# Substitutions in a minibinder against inositol-1-monophosphatase

The target is inositol-1-monophosphatase from Actinomycetota.

Target sequence: MHRWMHDLRRPRRYWGGDPCCRWRCDCGGAHAAGDERVGGRRGRPCRRHVSADLAELLALAQAAVDAVAPGLAAPDARGDLGIDTKSSSTDMVTAMDRWAEETIVGVLLDARPDDGLLGEEGADKASDTGVVWIIDPIDGTTNFIRDLPGFSVSIAARINGVDSVGVVHDPIRSERFTAMIGSGAFCNGEALHVSEPVDLARTVLATGFNYQPAVRAEQARLLANLLPDIADIRRFGGAAIDCCSVACGRLDAYYEVGVQEWDIAAGGLLVREAGGRTLDHRPDGPFVCGSITIFEELVGRLGLTD

Starting binder sequence: MRELVAYTKDGETLTYPLDENVLHAFVVESKEEDKWYLFIIDKEGKLTIEPLEGEITKEEEVS

Backbone model:
Amino acid sequence: MHRWMHDLRRPRRYWGGDPCCRWRCDCGGAHAAGDERVGGRRGRPCRRHVSADLAELLALAQAAVDAVAPGLAAPDARGDLGIDTKSSSTDMVTAMDRWAEETIVGVLLDARPDDGLLGEEGADKASDTGVVWIIDPIDGTTNFIRDLPGFSVSIAARINGVDSVGVVHDPIRSERFTAMIGSGAFCNGEALHVSEPVDLARTVLATGFNYQPAVRAEQARLLANLLPDIADIRRFGGAAIDCCSVACGRLDAYYEVGVQEWDIAAGGLLVREAGGRTLDHRPDGPFVCGSITIFEELVGRLGLTD
Amino acid sequence: MRELVAYTKDGETLTYPLDENVLHAFVVESKEEDKWYLFIIDKEGKLTIEPLEGEITKEEEVS
């Protein structure tokens, strides 16, 4: 997470105006024109485009979630979708993932046919608008297969490479997490704030473990070094829900190696909009999010640079 | 006279005057595109995006 993103929730007095170039060069009164440390630049680039209304993108993302949430929440509804629930749990989750992604994509592209897509189940479409939808139709698939809580739908709108709108829906707890960049994070309409643990000793930390035994061995060694210095761990099994739990203050931090963009795009935005921080060292390192009060110490203990 | 001031890695200063129609304005890095942007959100909720040249090292609001 970048420090300046933490301040986006504060009211600020900003200006707008003429859609032509509004940048002004400021060379500083005391410095010569050749002083490159203080001056501004003349002829700043013109504004390239106006993106869509963030509230409209959020409403669309929520409509897409609404289209799949009943099928994810209700085992009986799965048979009505033509999904075989008897042959194997892996086959069932694959069919559910595909159905959910196709349904979400259908809702999004009906409204915005020129937007891009990046989805876990193979949606990959270049954007003509600067908007790319980042989709994880079922985050926490082991939990889904085993009828455990801790799975969700995650949708983000990325605008010019910046995650700007996010929705995570937990159908079991009936919790809808939403965020728009600059406007804060919410669960079912209630504003969210990350926790404020006084130090690592009071930190409840979430993580997950890779399917490769050698990676799990490294994760186990790191965790063993951390455990004496934290309050507790949680291993719920869903990256998006873990991010949401940080955003709402149920957890103090979360980190995991091996998560993908669709696992953390919406959840990361939620943490930042709730006043937390994120750091992304993927693909070779972890994604990290957490409360500002312990974030720098945690990142340092993980051997990362913010 | 409120302004958003962004500083580049080369020590240049970029200044935007803030008027009453702007609700939020901030600089963001798109690591995916290896670019910096100015995001401007007006009181109607409309997002305007302007690309920035170079790397931004810090920003501040000046009152």

Every structure here is a computer model, and every effect on binding is predicted from those models rather than measured.

## Leu47→Phe

Leu47→Phe probably leaves the binder holding the target far less tightly. Leu47, on the binder's fifth strand, packs against target Leu54. With phenylalanine there, no reliable model of the complex emerges. Both side chains are hydrophobic, so the trouble may be the shape of the large, rigid ring. The starting design remains the running best.

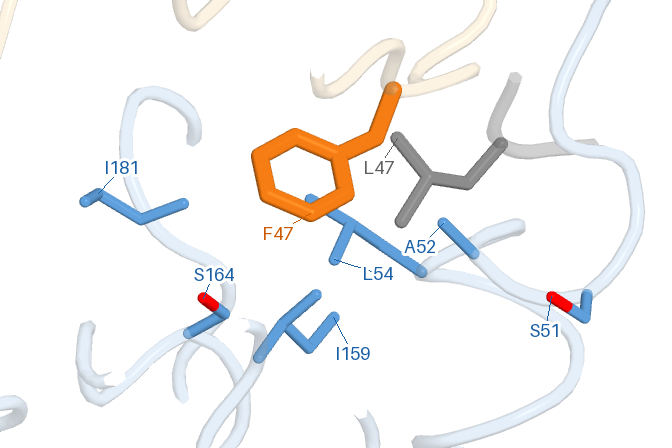
Leu47→Phe, with the old side chain in gray, the new one in orange and target residues, including Ala52, Leu54 and Ile159, in blue. Throughout, dashed lines are the polar contacts of just the one model drawn; a bond that most other predictions lack is treated as absent in the text.

## Leu14→Gln/Ser30→Gln/Glu53→Arg

The Leu14→Gln/Ser30→Gln/Glu53→Arg combination is predicted to compromise affinity. In the running best, Leu14 on the second strand rests on target Trp23, Ser30 on the third hydrogen-bonds to the backbone of target Asn160, and loop residue Glu53 grazes target Arg44. The candidate has no dependable pose. Lost hydrophobic packing, a disrupted hydrogen bond or charge repulsion could each contribute, and all three substitutions are dropped.

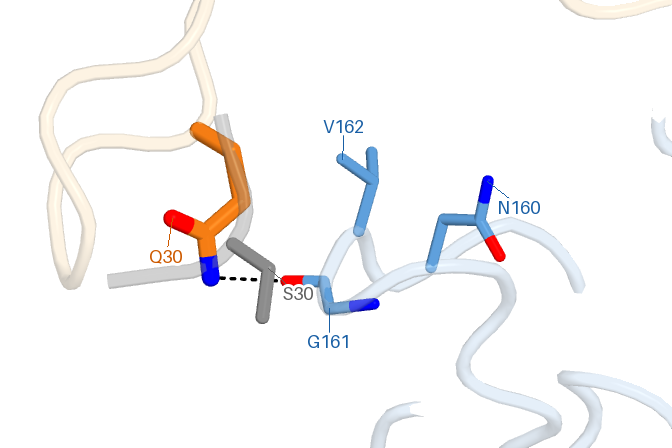
Ser30→Gln beside target Asn160, Gly161 and Val162.

## Pro51→Glu

Under Pro51→Glu, predicted affinity goes up. Proline, on the fifth strand, lies against target Arg48. Glutamate instead packs against target Arg47 and forms a salt bridge with it. An acid suits this arginine-rich loop, although the binder also shifts, so the gain may not come from the salt bridge itself. This candidate becomes the running best.

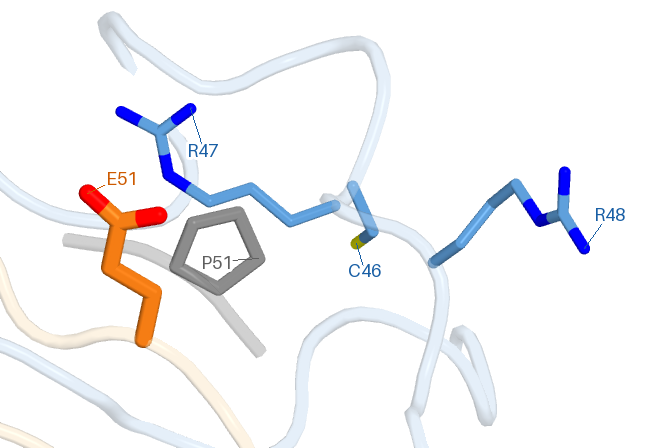
Pro51→Glu with target Cys46, Arg47 and Arg48.

## Val62→Ile

Val62→Ile probably leaves the binder gripping the target about as tightly. Neither side chain at this sixth-strand position keeps a steady contact with the target. The pose moves, bringing binder Glu32 near the similarly charged target Glu261, at no evident net cost. Valine stays.

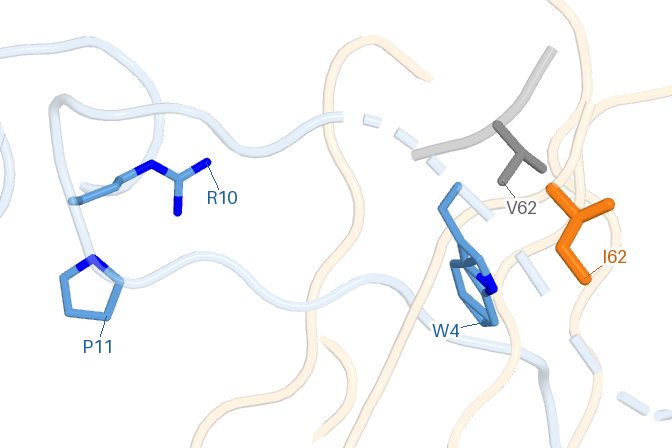
Val62→Ile with target Trp4, Arg10 and Pro11.

## Gly45→Ser

The Gly45→Ser substitution boosts predicted affinity. Both residues make the same backbone hydrogen bond from the fifth strand to target Leu54. As the pose shifts, binder Leu14 and Leu52 leave target Trp23, and binder Ile49 leaves target Ile159, so the contacts do not explain the gain. Serine may steady the strand, being less flexible than glycine. It joins the running best.

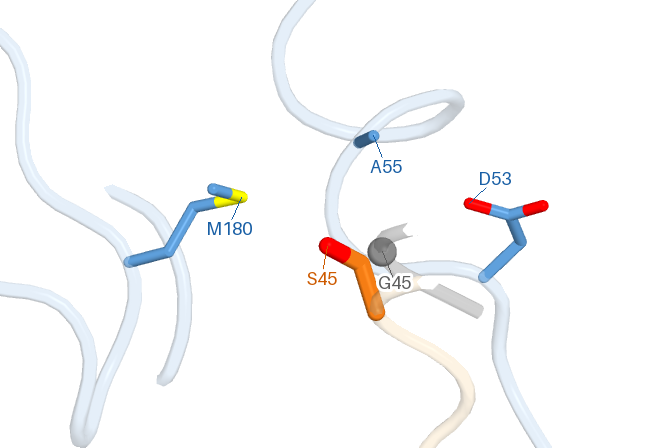
Gly45→Ser with target Asp53, Ala55 and Met180.

## Glu29→Tyr

Under Glu29→Tyr, computed affinity holds roughly steady. Glutamate, on the third strand, only brushes target Val162, and tyrosine finds no lasting partner. In the shifted pose, binder Ile49 and Leu52 regain their packing, while binder Phe26 loses contact with target Gly182. These changes may offset one another, and the substitution is not kept.

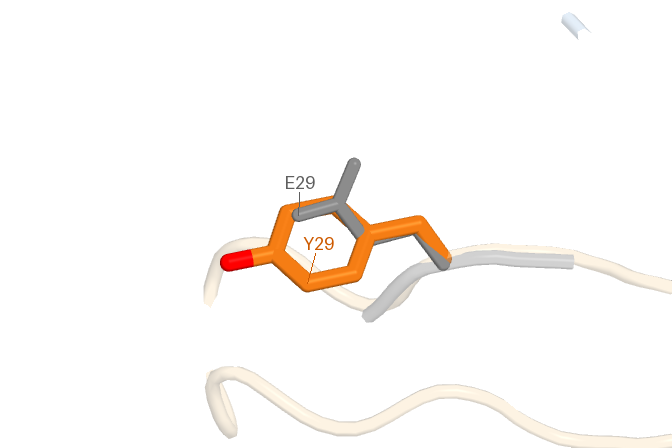
Glu29→Tyr, with the old binder laid onto the new pose and no target residue near enough to draw.

## Leu47→Met

Leu47→Met probably leaves the binder attached much less tightly. Methionine preserves the fifth strand's backbone hydrogen bond to target Ala52 and the packing on Leu54, but trades packing on Ala52 for Ile159. The binder moves and picks up some contacts elsewhere, while its Ser30 lets go of target Asn160 and Gly161. Taken with the phenylalanine result, this suggests that the site favors leucine's compact, branched shape, and that hydrophobicity alone is not enough. Leucine stays.

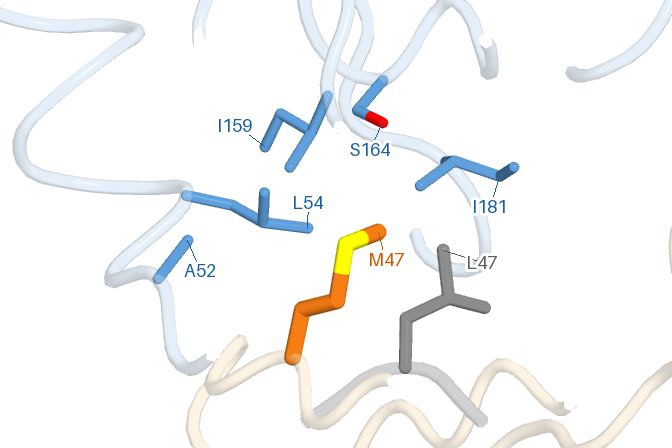
Leu47→Met among target Ala52, Leu54, Ile159, Ser164 and Ile181.

## Leu4→Lys/His24→Ser

The Leu4→Lys/His24→Ser pair is expected to boost affinity. Position 4, on the first strand, makes no steady target contact before or after. On the third strand, serine keeps histidine's hydrogen bond to the backbone of target Gly182 but gives up its packing there, so a small polar group appears sufficient for that bond. The pose shifts, and binder Glu3 gains a salt bridge with target Arg12. Neither substitution can be credited alone, and both enter the running best.

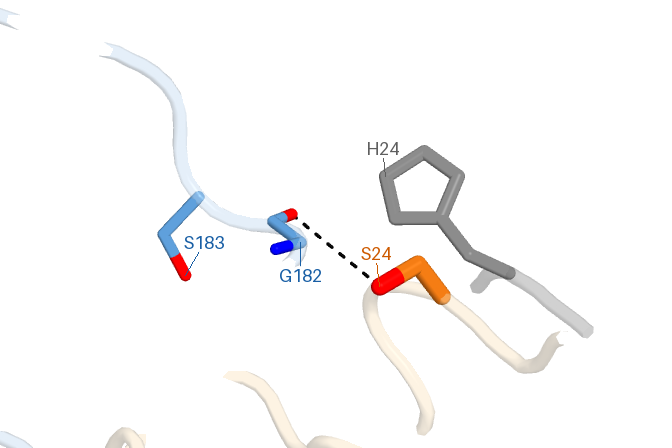
His24→Ser beside target Gly182 and Ser183.

## Glu12→Ser/Phe26→Val/Glu53→Met

Under Glu12→Ser/Phe26→Val/Glu53→Met, modelled affinity rises. Position 12, on the second strand, exchanges a glancing contact with target Arg10 for equally light ones with Asp26 and Cys27. On the third strand, Phe26 packs against target Ile181 and Gly182, whereas valine only skims Gly182. Loop position 53 has no steady partner either way.

The gain may come from the way the binder resettles. Its Ala6 and Leu14 now pack on target Trp23 and its Ser24 on Gly182, although the Glu3 salt bridge is lost. The three substitutions are carried forward together, their separate effects unknown.

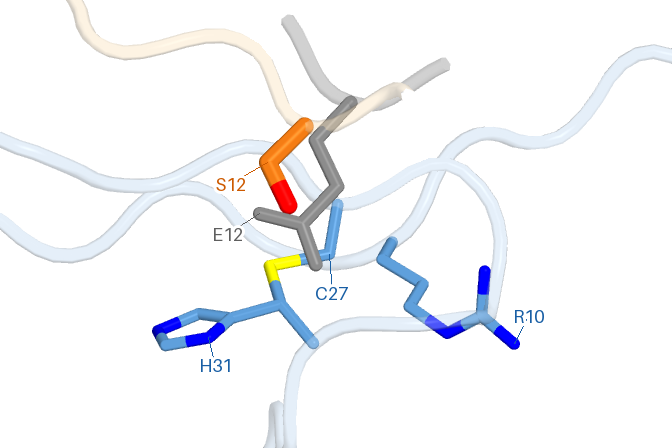
Glu12→Ser with target Arg10, Cys27 and His31.

## Glu32→Tyr/Tyr37→Asn

Glu32→Tyr/Tyr37→Asn probably loosens the binder's hold greatly. Loop residue Glu32 forms a salt bridge with target Arg158 and packs on Gly161, whereas the uncharged tyrosine hydrogen-bonds to target Glu261. On the fourth strand, the smaller Asn37 loses the contact that Tyr37 makes with target Asn160, and binder Glu33 leaves Asn160 too.

In the new pose, binder Lys31 bonds to target Gly161 and Asp280 but also approaches the positive Arg158. The new interactions apparently cannot replace the old ones. Either substitution could be responsible, and neither is kept.

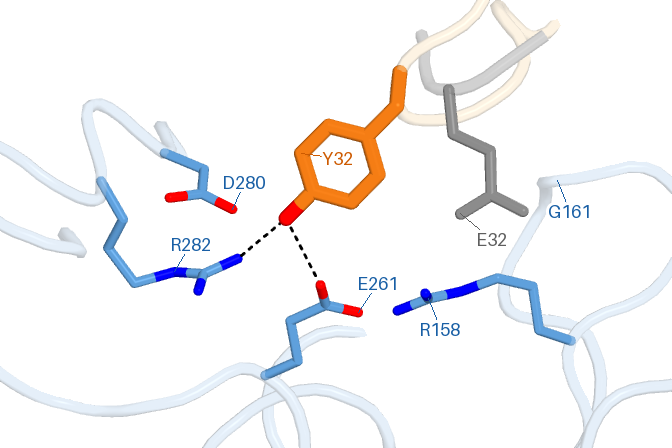
Glu32→Tyr with target Arg158, Gly161, Glu261, Asp280 and Arg282.

## Lys46→Arg

The Lys46→Arg substitution is predicted to spare affinity. Both side chains form a salt bridge from the fifth strand to target Asp53, while their packing moves from Asp53 to target Val50. Either positive residue seems to serve, and the running best keeps lysine.

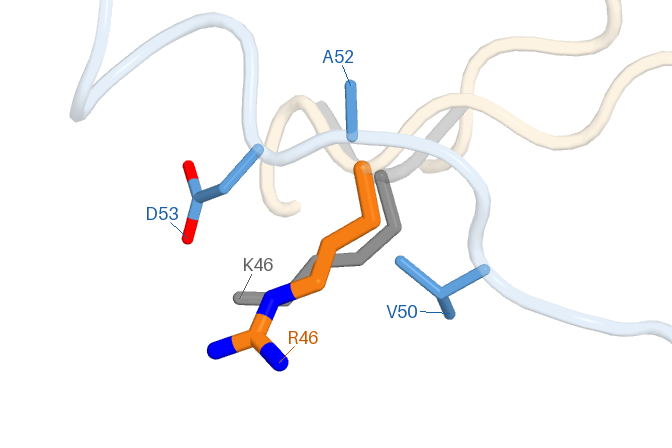
Lys46→Arg with target Val50, Ala52 and Asp53.

## Ile49→Lys/Glu50→Asp/Leu52→Thr

Under Ile49→Lys/Glu50→Asp/Leu52→Thr, predicted affinity falls sharply. On the fifth strand of the running best, Ile49 hydrogen-bonds through its backbone to target His49 and packs on Val50, while Glu50 lightly touches target Arg22, Trp23 and His49. Leu52, in the following loop, rests on Trp23. The candidate cannot be placed on the target with confidence. Replacing hydrophobic side chains with charged or polar ones is a plausible cause, though no single substitution can be blamed. All are discarded.

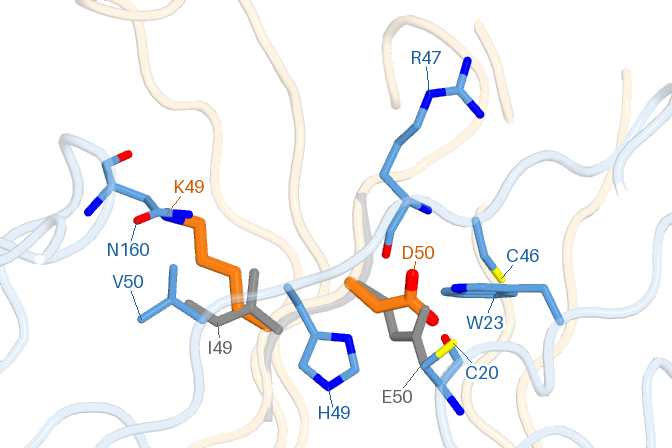
Ile49→Lys/Glu50→Asp, with the candidate laid onto the earlier pose near target Trp23, Arg47, His49 and Val50.

## Glu51→Pro

Glu51→Pro probably leaves the binder about as tightly bound. By now this fifth-strand glutamate only grazes target Arg47, and the restored proline only grazes target Trp23. Binder Thr48 also loses its packing on target His49. The earlier benefit of glutamate therefore seems to depend on the pose and surrounding sequence. The running best retains Glu51.

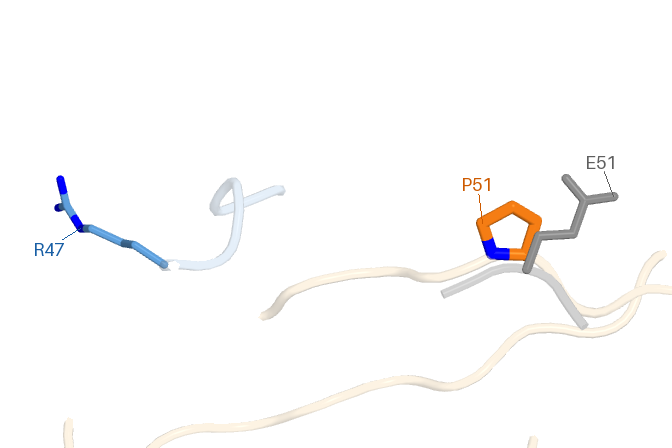
Glu51→Pro with target Arg47.

## Leu38→Gln

The Leu38→Gln substitution severely compromises predicted affinity. Leu38, on the fourth strand, packs against target Trp23, and with glutamine no trustworthy pose is found. A polar amide is likely a poor partner for the broad indole ring, and it may also disturb the binder's own hydrophobic packing. Leucine stays.

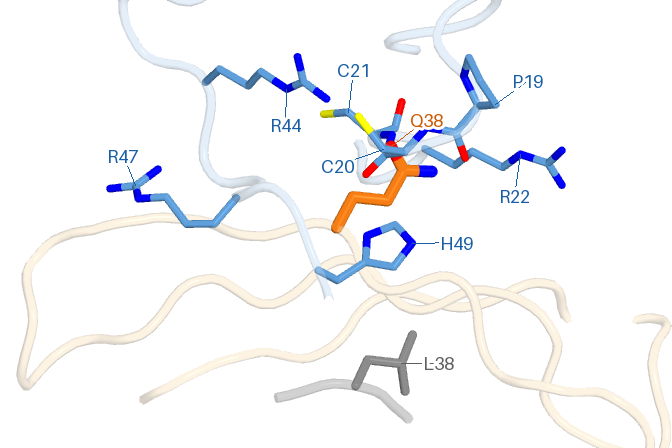
Leu38→Gln, with the candidate laid onto the earlier pose near target Cys20, Cys21, Arg22 and His49.

## The final design

The best design overall carries Leu4→Lys/Glu12→Ser/His24→Ser/Phe26→Val/Gly45→Ser/Pro51→Glu/Glu53→Met. Its interface is modelled with confidence, and it is predicted to bind far better than the starting design.

Final binder sequence: MREKVAYTKDGSTLTYPLDENVLSAVVVESKEEDKWYLFIIDKESKLTIEELMGEITKEEEVS

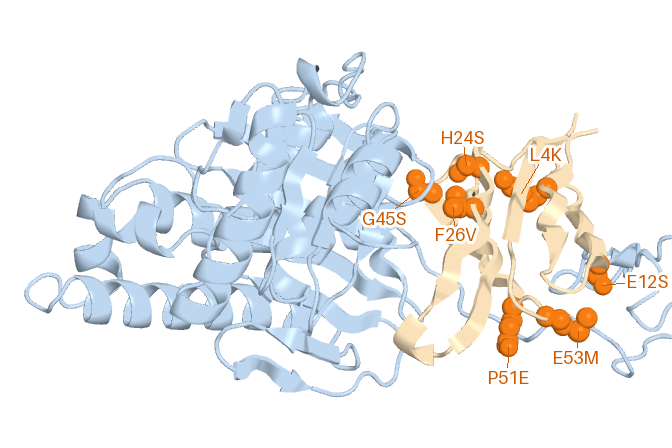
The final complex, with the target in pale blue, the binder in pale orange and the side chains that differ from the start as orange spheres.

## What this target wants from a binder

The predictions favor hydrophobic side chains on two patches. Target Trp23 is covered by binder Ala6, Leu14, Tyr16, Leu38 and Leu52, with the clearest evidence for Leu38. The surface formed by target Leu54, Ile159, Val162 and Ile181 meets binder Val28, Phe39, Ile41 and Leu47, and at position 47 leucine is strongly preferred.

Backbone hydrogen bonds align the partners. Binder Thr13 and Thr15 pair with target Asp26 and Arg24, while binder Ser45, Leu47 and Ile49 pair with target Leu54, Ala52 and His49. Serine is favored over glycine at position 45, and serines at binder positions 24 and 30 suit the backbone of target Gly182 and Asn160.

The favored models also match charges, with an acid at binder position 32 facing target Arg158 and lysine or arginine at position 46 facing target Asp53. Binder positions 29 and 62 tolerate the substitutions tried, as does position 51 in the final setting.

The predictions argue against phenylalanine or methionine at binder position 47 and against a polar replacement for Leu38. On the evidence of combined substitutions only, they also discourage giving up Glu32 and Tyr37 together, or making the side chains at positions 49 and 52 polar.